Substitutions in a nanobody designed against a bacterial DUF1573 domain-containing protein

Target, a bacterial DUF1573 domain-containing protein (possibly a single domain of it): MKIKHCRELIITLISLTFFISCDYGTKKIAKSEISDKEYDFGEISISDSIVHSFFIKNSSTTPLKIYEVASSCGCTTTNFTKTNIGLNEHASIQVVFKPDRKGYIEKSIIVETNTDPPFNVFYLKGIVK

Starting nanobody, numbered sequentially rather than by an antibody scheme: QVQLVESGGGLVQAGGSLRLSCAASGNISSKYLMGWYRQTPGSQRELVATIARASYPGAGNTNYVDSVKGRFTISGDNAKNTVYLQMSSLKPEDTAVYYCNLLQLLKGTGLFYDYWGQGTQVTVSS

This is the structural model for those sequences.
Amino acid sequence: MKIKHCRELIITLISLTFFISCDYGTKKIAKSEISDKEYDFGEISISDSIVHSFFIKNSSTTPLKIYEVASSCGCTTTNFTKTNIGLNEHASIQVVFKPDRKGYIEKSIIVETNTDPPFNVFYLKGIVK
Amino acid sequence: QVQLVESGGGLVQAGGSLRLSCAASGNISSKYLMGWYRQTPGSQRELVATIARASYPGAGNTNYVDSVKGRFTISGDNAKNTVYLQMSSLKPEDTAVYYCNLLQLLKGTGLFYDYWGQGTQVTVSS
């Protein structure tokens, strides 16, 4: 195990007044807080569209990144924060929904991040008349 | 096309254990969420546990509903595209049909697809 090499090297370098880091670049997991995973757009007509943004707050000192956003259909398009965000900053997922049918609608948007859990599901709900 | 095959359900006395398995076959992506939901008659399906395969290795790729934490353990075998639910300290309220679910992201498409098994009955007697 490479920890043994680091321990041996540290002992030698302490005799020579040096320090060497033994961190092998383990990926760090950010922590998130998400206040709202659902948006109910109420009633709209088939000719309307919905624009709504969901947010993910980084509650950790590890930079948080959105890796991918996927939706249940092509009737929903997304734009999201591409950069790493820092402690207490927000990443956004903007969702544009253009109805393709009437009736009750529930669309899922899945967001992948370097968090635990790595996949979070958001919902856009409502009635199209 | 993806198919999910569930096994391991049955009748067990309270305090007992069961192990569910779900094998996924077909074109399985490298990014997915897989796991178990349960349903009693007249109720909506409830999340039980999930395990994720994502872009980076992470310590906590599992998620559990609060009522099963400490009693149920989800695990996976990526080589077999199979997940397991080890259920311990079973209670009568765990009685339900347990459904395997696979939700996979098709890289570069912006789309995901959702697949369900046919369900396996778990019955916990007092």

Every structure and effect described here came from computational prediction, and none was measured.

1. L33V in CDR1 with L106Y in CDR3 left predicted binding about the same. Val33, though smaller than leucine, still lay against the target's Phe119, and position 106 only grazed the target's Glu68 with either side chain. The starting design remained the running best.

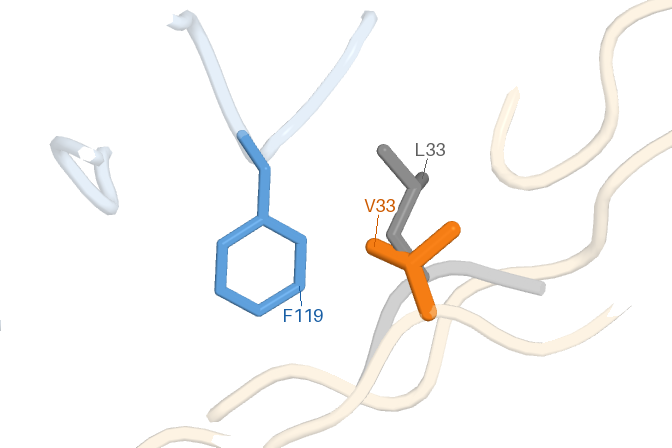
L33V beside the target's Phe119, with the old side chain in gray, the new one in orange and target residues in blue. Throughout, dashed lines are the polar contacts of just the one model drawn; the description keeps to bonds found in a majority of the models.

2. Y56R in CDR2 with G108V in CDR3 was strongly disfavored by the calculation. Tyr56 had nestled among the target's Lys27, Ile29, Tyr67, Thr113 and Asn114 and hydrogen-bonded to the backbone of Thr113 and Thr115, whereas the binder's Gly108 had hardly any contact. The variant could not be placed reliably. Losing the ring was the likelier cause, though valine could also have strained the loop.

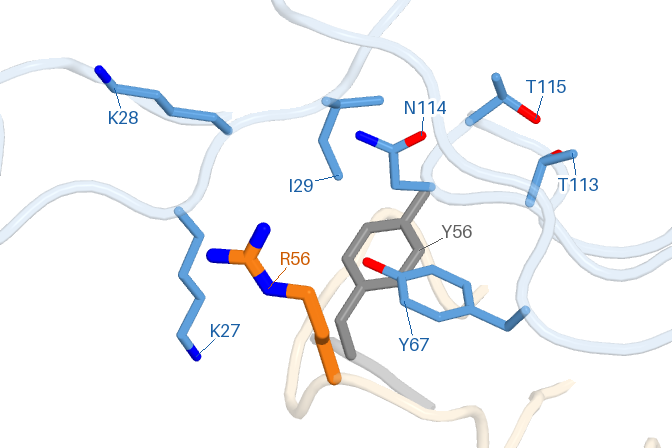
Y56R among the target's Lys27, Ile29, Tyr67, Thr113, Asn114 and Thr115.

3. Y56K in CDR2, with L105I and F112M in CDR3, gave a large predicted loss. The binder's Leu105 had rested on the target's Glu68, Ala70 and Phe119, and its Phe112 had covered the target's Ala70, Ser71, Ser72, Ser108 and Ile110. No dependable pose emerged, and with two aromatic rings removed at once, no single substitution could be blamed.

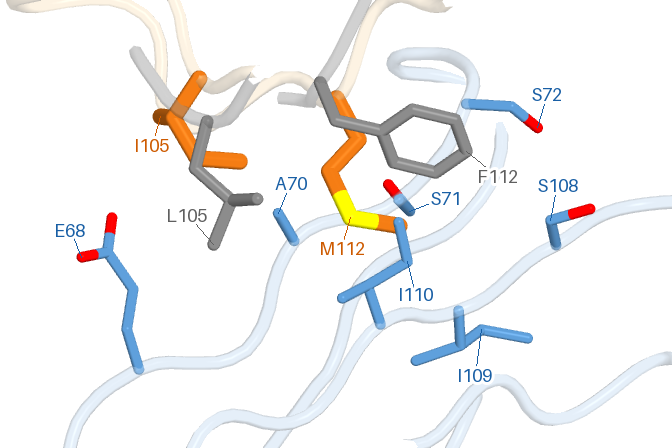
F112M and L105I, laid onto the earlier design's pose, near the target's Glu68, Ala70, Ser71, Ser72, Ser108 and Ile110.

4. With L111D alone, in CDR3, predicted binding was much weaker. Leu111 had leaned on the target's Cys73, and with aspartate the model found no convincing arrangement. A short, charged side chain probably could not replace that nonpolar contact.

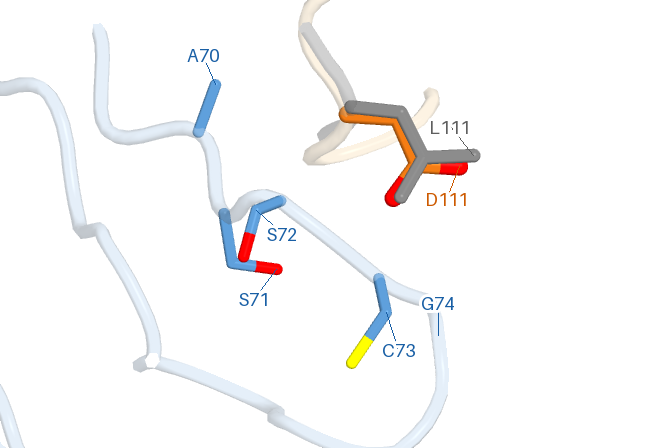
L111D beside the target's stretch from Ala70 to Gly74, including Cys73.

5. G58D in CDR2 was predicted to improve binding. Glycine had only brushed the target's Ile29, and Asp58 had no consistent partner, so the contacts did not explain the gain. This variant became the running best.

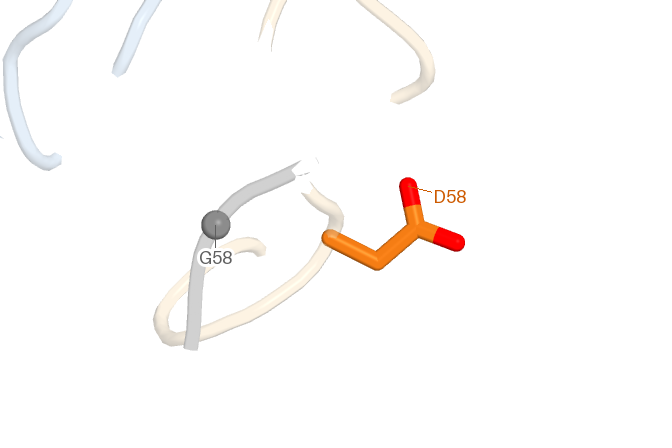
G58D, with the old binder laid onto the new pose and no target residue close enough to be drawn.

6. K31R in CDR1, S55D in CDR2 and F112A in CDR3 made the modelled interaction far weaker. Arg31 kept the lysine's salt bridges to the target's Glu68 and Glu112. Ser55 had touched the target's Tyr67 and hydrogen-bonded to Glu112, but Asp55 did neither, plausibly because the two acids repelled each other. The binder's Ala112 retained the backbone hydrogen bond to the target's Ser71 but packed only against Ala70. A few new contacts elsewhere apparently did not compensate.

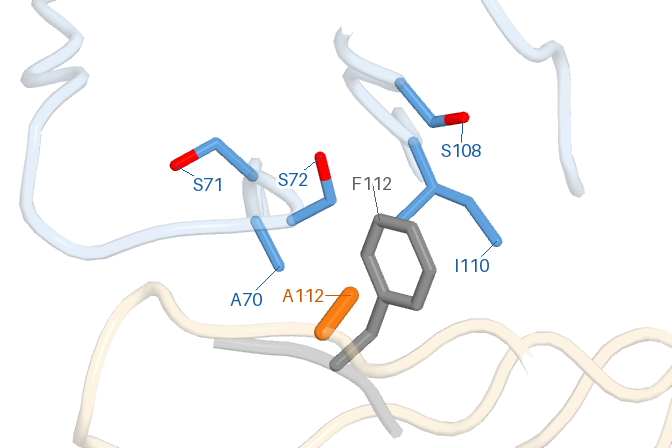
F112A over the target's Ala70, Ser71, Ser72, Ser108 and Ile110.

7. The calculation heavily disfavored Y32Q in CDR1, A52K in CDR2 and L105T in CDR3, and produced no trustworthy pose. Tyr32 had been marginal, but Ala52 had sat against the target's Pro118 and Phe119, where a long, charged lysine might not fit. Threonine also offered less nonpolar surface than Leu105 had. Either could have contributed.

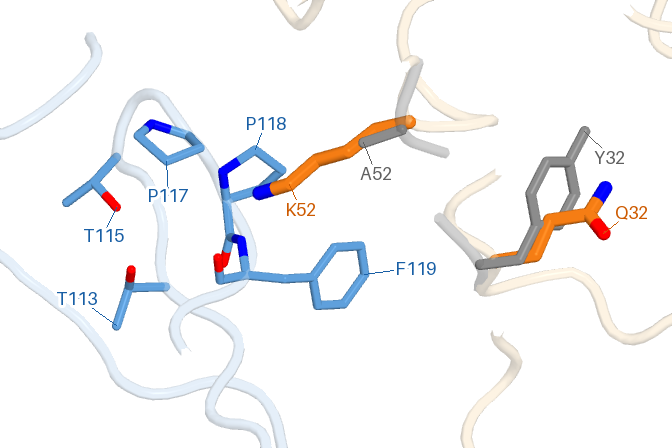
A52K and Y32Q, laid onto the earlier design's pose, near the target's Thr113, Thr115, Pro117, Pro118 and Phe119.

8. D58G in CDR2, with L111G and Y113D in CDR3, was predicted to impair binding severely. The first undid the earlier gain, and the binder's position 113 stayed clear of the target. Gly111 lost the contact with the target's Cys73, and the neighboring Phe112 lost its backbone hydrogen bond to the target's Ser71. This suggested that Leu111 helped hold the loop against the target, although the three effects were not separated.

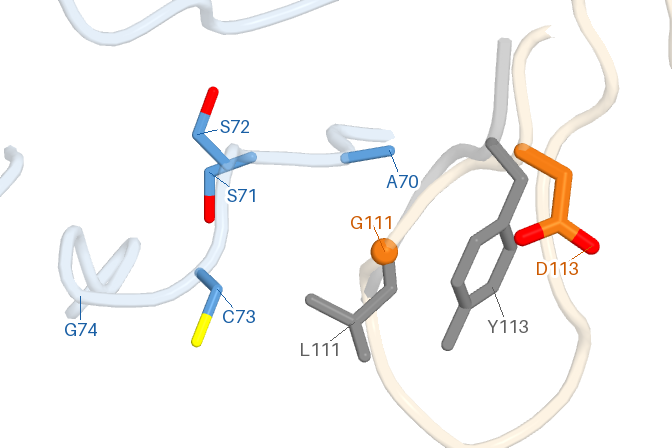
L111G and Y113D, with the target's Ala70, Ser71, Ser72, Cys73 and Gly74.

9. Predicted binding was weaker with S55G in CDR2 plus K107T and F112Y in CDR3. The binder's Tyr112 reproduced the phenylalanine's contacts, and Thr107 gained a hydrogen bond to the target's Glu68, though Leu105 lost touch with that residue. Gly55 kept the backbone hydrogen bond to the target's Glu112 but gave up the side-chain bond and the contact with Tyr67, making the missing serine a reasonable suspect.

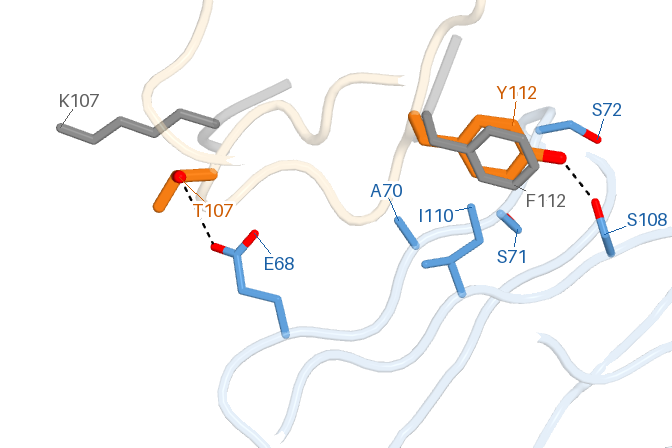
F112Y and K107T near the target's Glu68, Ala70, Ser71, Ser72, Ser108 and Ile110.

10. R53L and S55A, both in CDR2, brought a large predicted loss, with no reliable placement on the target. Arg53 had scarcely reached the target's Phe119, while alanine lacked the hydroxyl that Ser55 had offered to the target's Glu112. All three replacements of Ser55 had now accompanied predicted losses, though none was made alone.

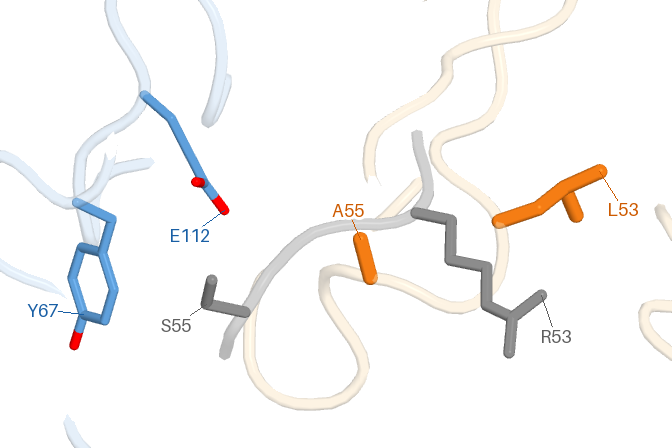
S55A and R53L, laid onto the earlier design's pose, with the target's Tyr67 and Glu112.

11. A54S in CDR2 was disfavored by the calculation. Serine touched the same target residues as alanine, namely Glu112, Pro118 and Phe119, so no lost contact explained the result. Its hydroxyl may have been a poorer match for the nonpolar proline and phenylalanine rings.

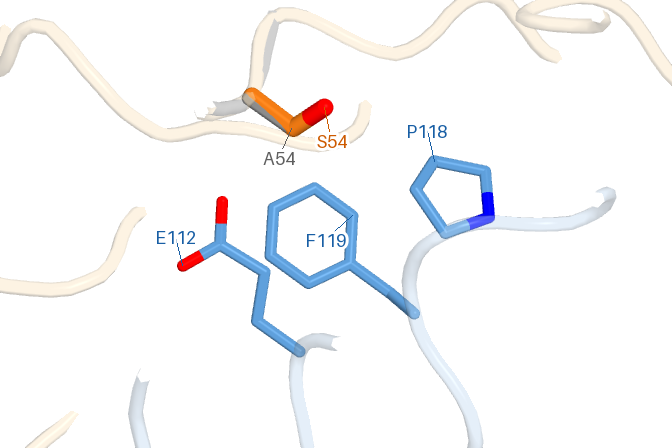
A54S against the target's Glu112, Pro118 and Phe119.

12. The modelled interaction got stronger with P57T in CDR2 and D114E in CDR3. Unlike the proline, Thr57 reached the target's Pro118. The binder's framework residue Asn61 also settled against Pro118 and hydrogen-bonded to the target's Asp116, while the binder's position 114 made no steady contact before or after. Removing the proline may have let CDR2 adjust, but neither substitution was tested alone. Both were carried into the new running best.

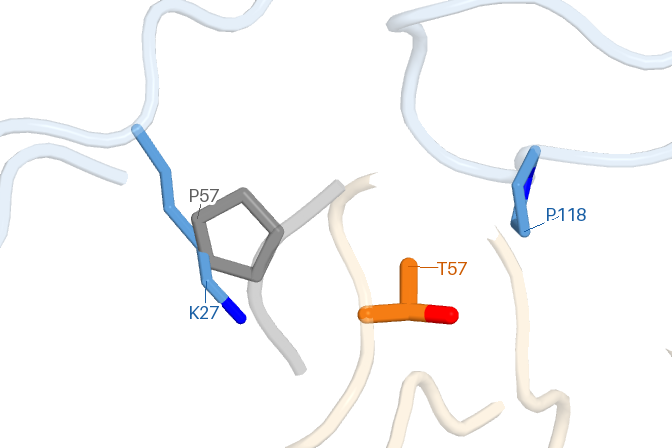
P57T near the target's Lys27 and Pro118.

13. M34V in CDR1, A54S in CDR2 and K107P in CDR3 produced no clear predicted gain or loss. Position 34 stayed off the interface, Ser54 kept alanine's partners, and position 107 still only skimmed the target's Glu68. The binder's Tyr56 added packing and a hydrogen bond with the target's Lys28, while Leu105 lost Glu68. The other substitutions may have offset a cost from the serine. The running best was unchanged.

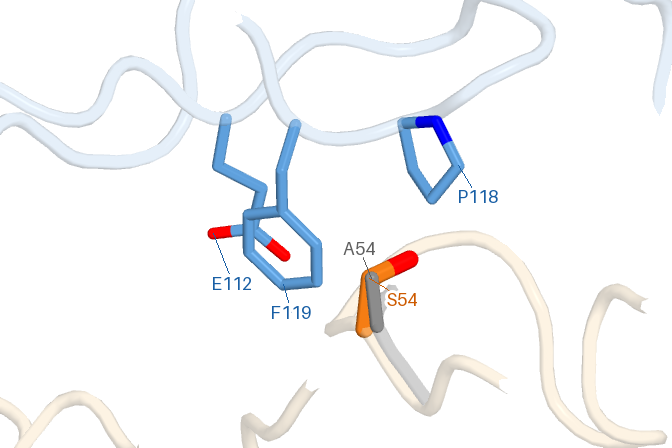
A54S beside the target's Glu112, Pro118 and Phe119.

14. L103K in CDR3 made little difference to the modelled interaction and was not kept. Lysine lay against the target's Ile110 as leucine had, presumably through the nonpolar part of its side chain.

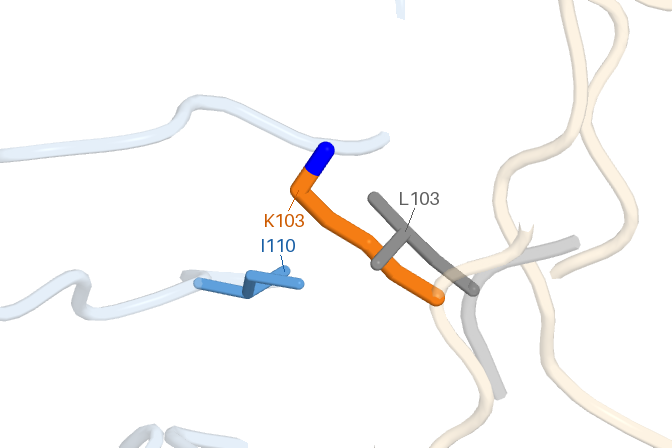
L103K next to the target's Ile110.

15. M34V in CDR1, with K107P and Y113E in CDR3, gave a predicted gain and became the running best. The binder's Val34 and Glu113 had no lasting target contact, and Pro107 remained peripheral to the target's Glu68. Elsewhere, the binder's Lys31 gained packing on Glu68 and its Tyr56 on the target's Lys28, so the benefit was probably indirect. This variant differed from variant 13 in keeping Ala54 and adding Y113E, and either might have mattered.

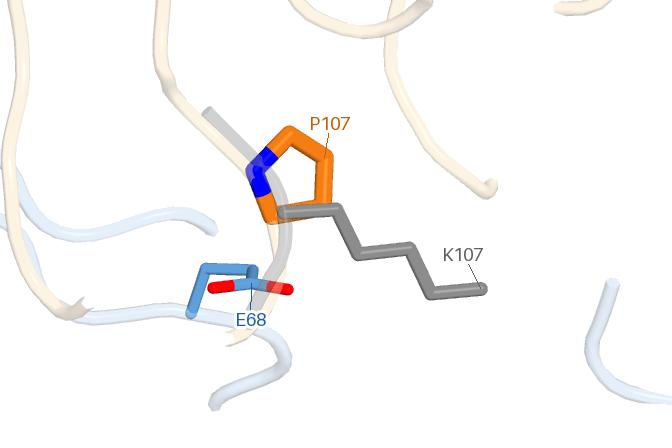
K107P near the target's Glu68.

The best design overall carried M34V, P57T, G58D, K107P, Y113E and D114E. Its predicted binding was much stronger than that of the starting design, and its interface was modelled with confidence. In this model, the binder's Asp58 touched the target's Met1 and formed a salt bridge with Lys27.

Final sequence: QVQLVESGGGLVQAGGSLRLSCAASGNISSKYLVGWYRQTPGSQRELVATIARASYTDAGNTNYVDSVKGRFTISGDNAKNTVYLQMSSLKPEDTAVYYCNLLQLLPGTGLFEEYWGQGTQVTVSS

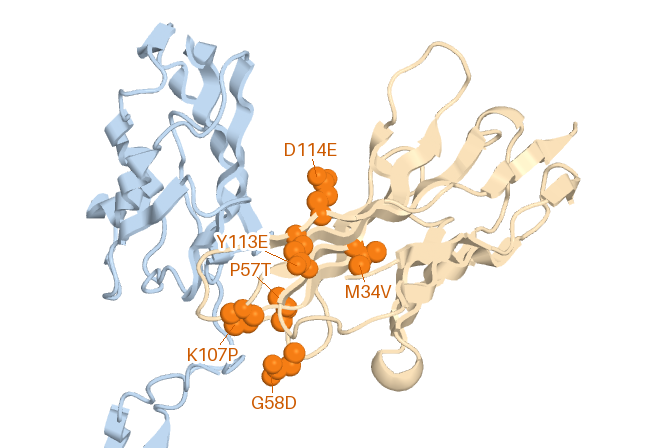
The final complex, with the target in pale blue, the binder in pale orange and the side chains that differ from the start as orange spheres.

For this target, the predictions favored keeping the original core and adjusting its edges. In CDR1 and CDR2, that meant a positive side chain at 31 for the target's Glu68 and Glu112, small alanines at 52 and 54 against its Pro118 and Phe119, serine at 55 for its Glu112, and tyrosine at 56 beside its Ile29 and Tyr67. In CDR3, it meant leucine at 105 over the target's Ala70 and Phe119, leucine at 111 against its Cys73, and an aromatic ring at 112, with backbone hydrogen bonds from 110 and 112 to its Ser71. At the rim, the favored designs had Thr57 by the target's Pro118 and Asp58 near its Lys27, while binder positions 33, 103 and 106 appeared tolerant.

The clearest things to avoid, each predicted to impair binding on its own, were aspartate at binder position 111 and serine at 54. Replacing the binder's Ser55, putting a basic residue at 56, removing the ring at 112, altering Leu105 or placing lysine at 52 also accompanied predicted losses, but only in combination with other substitutions.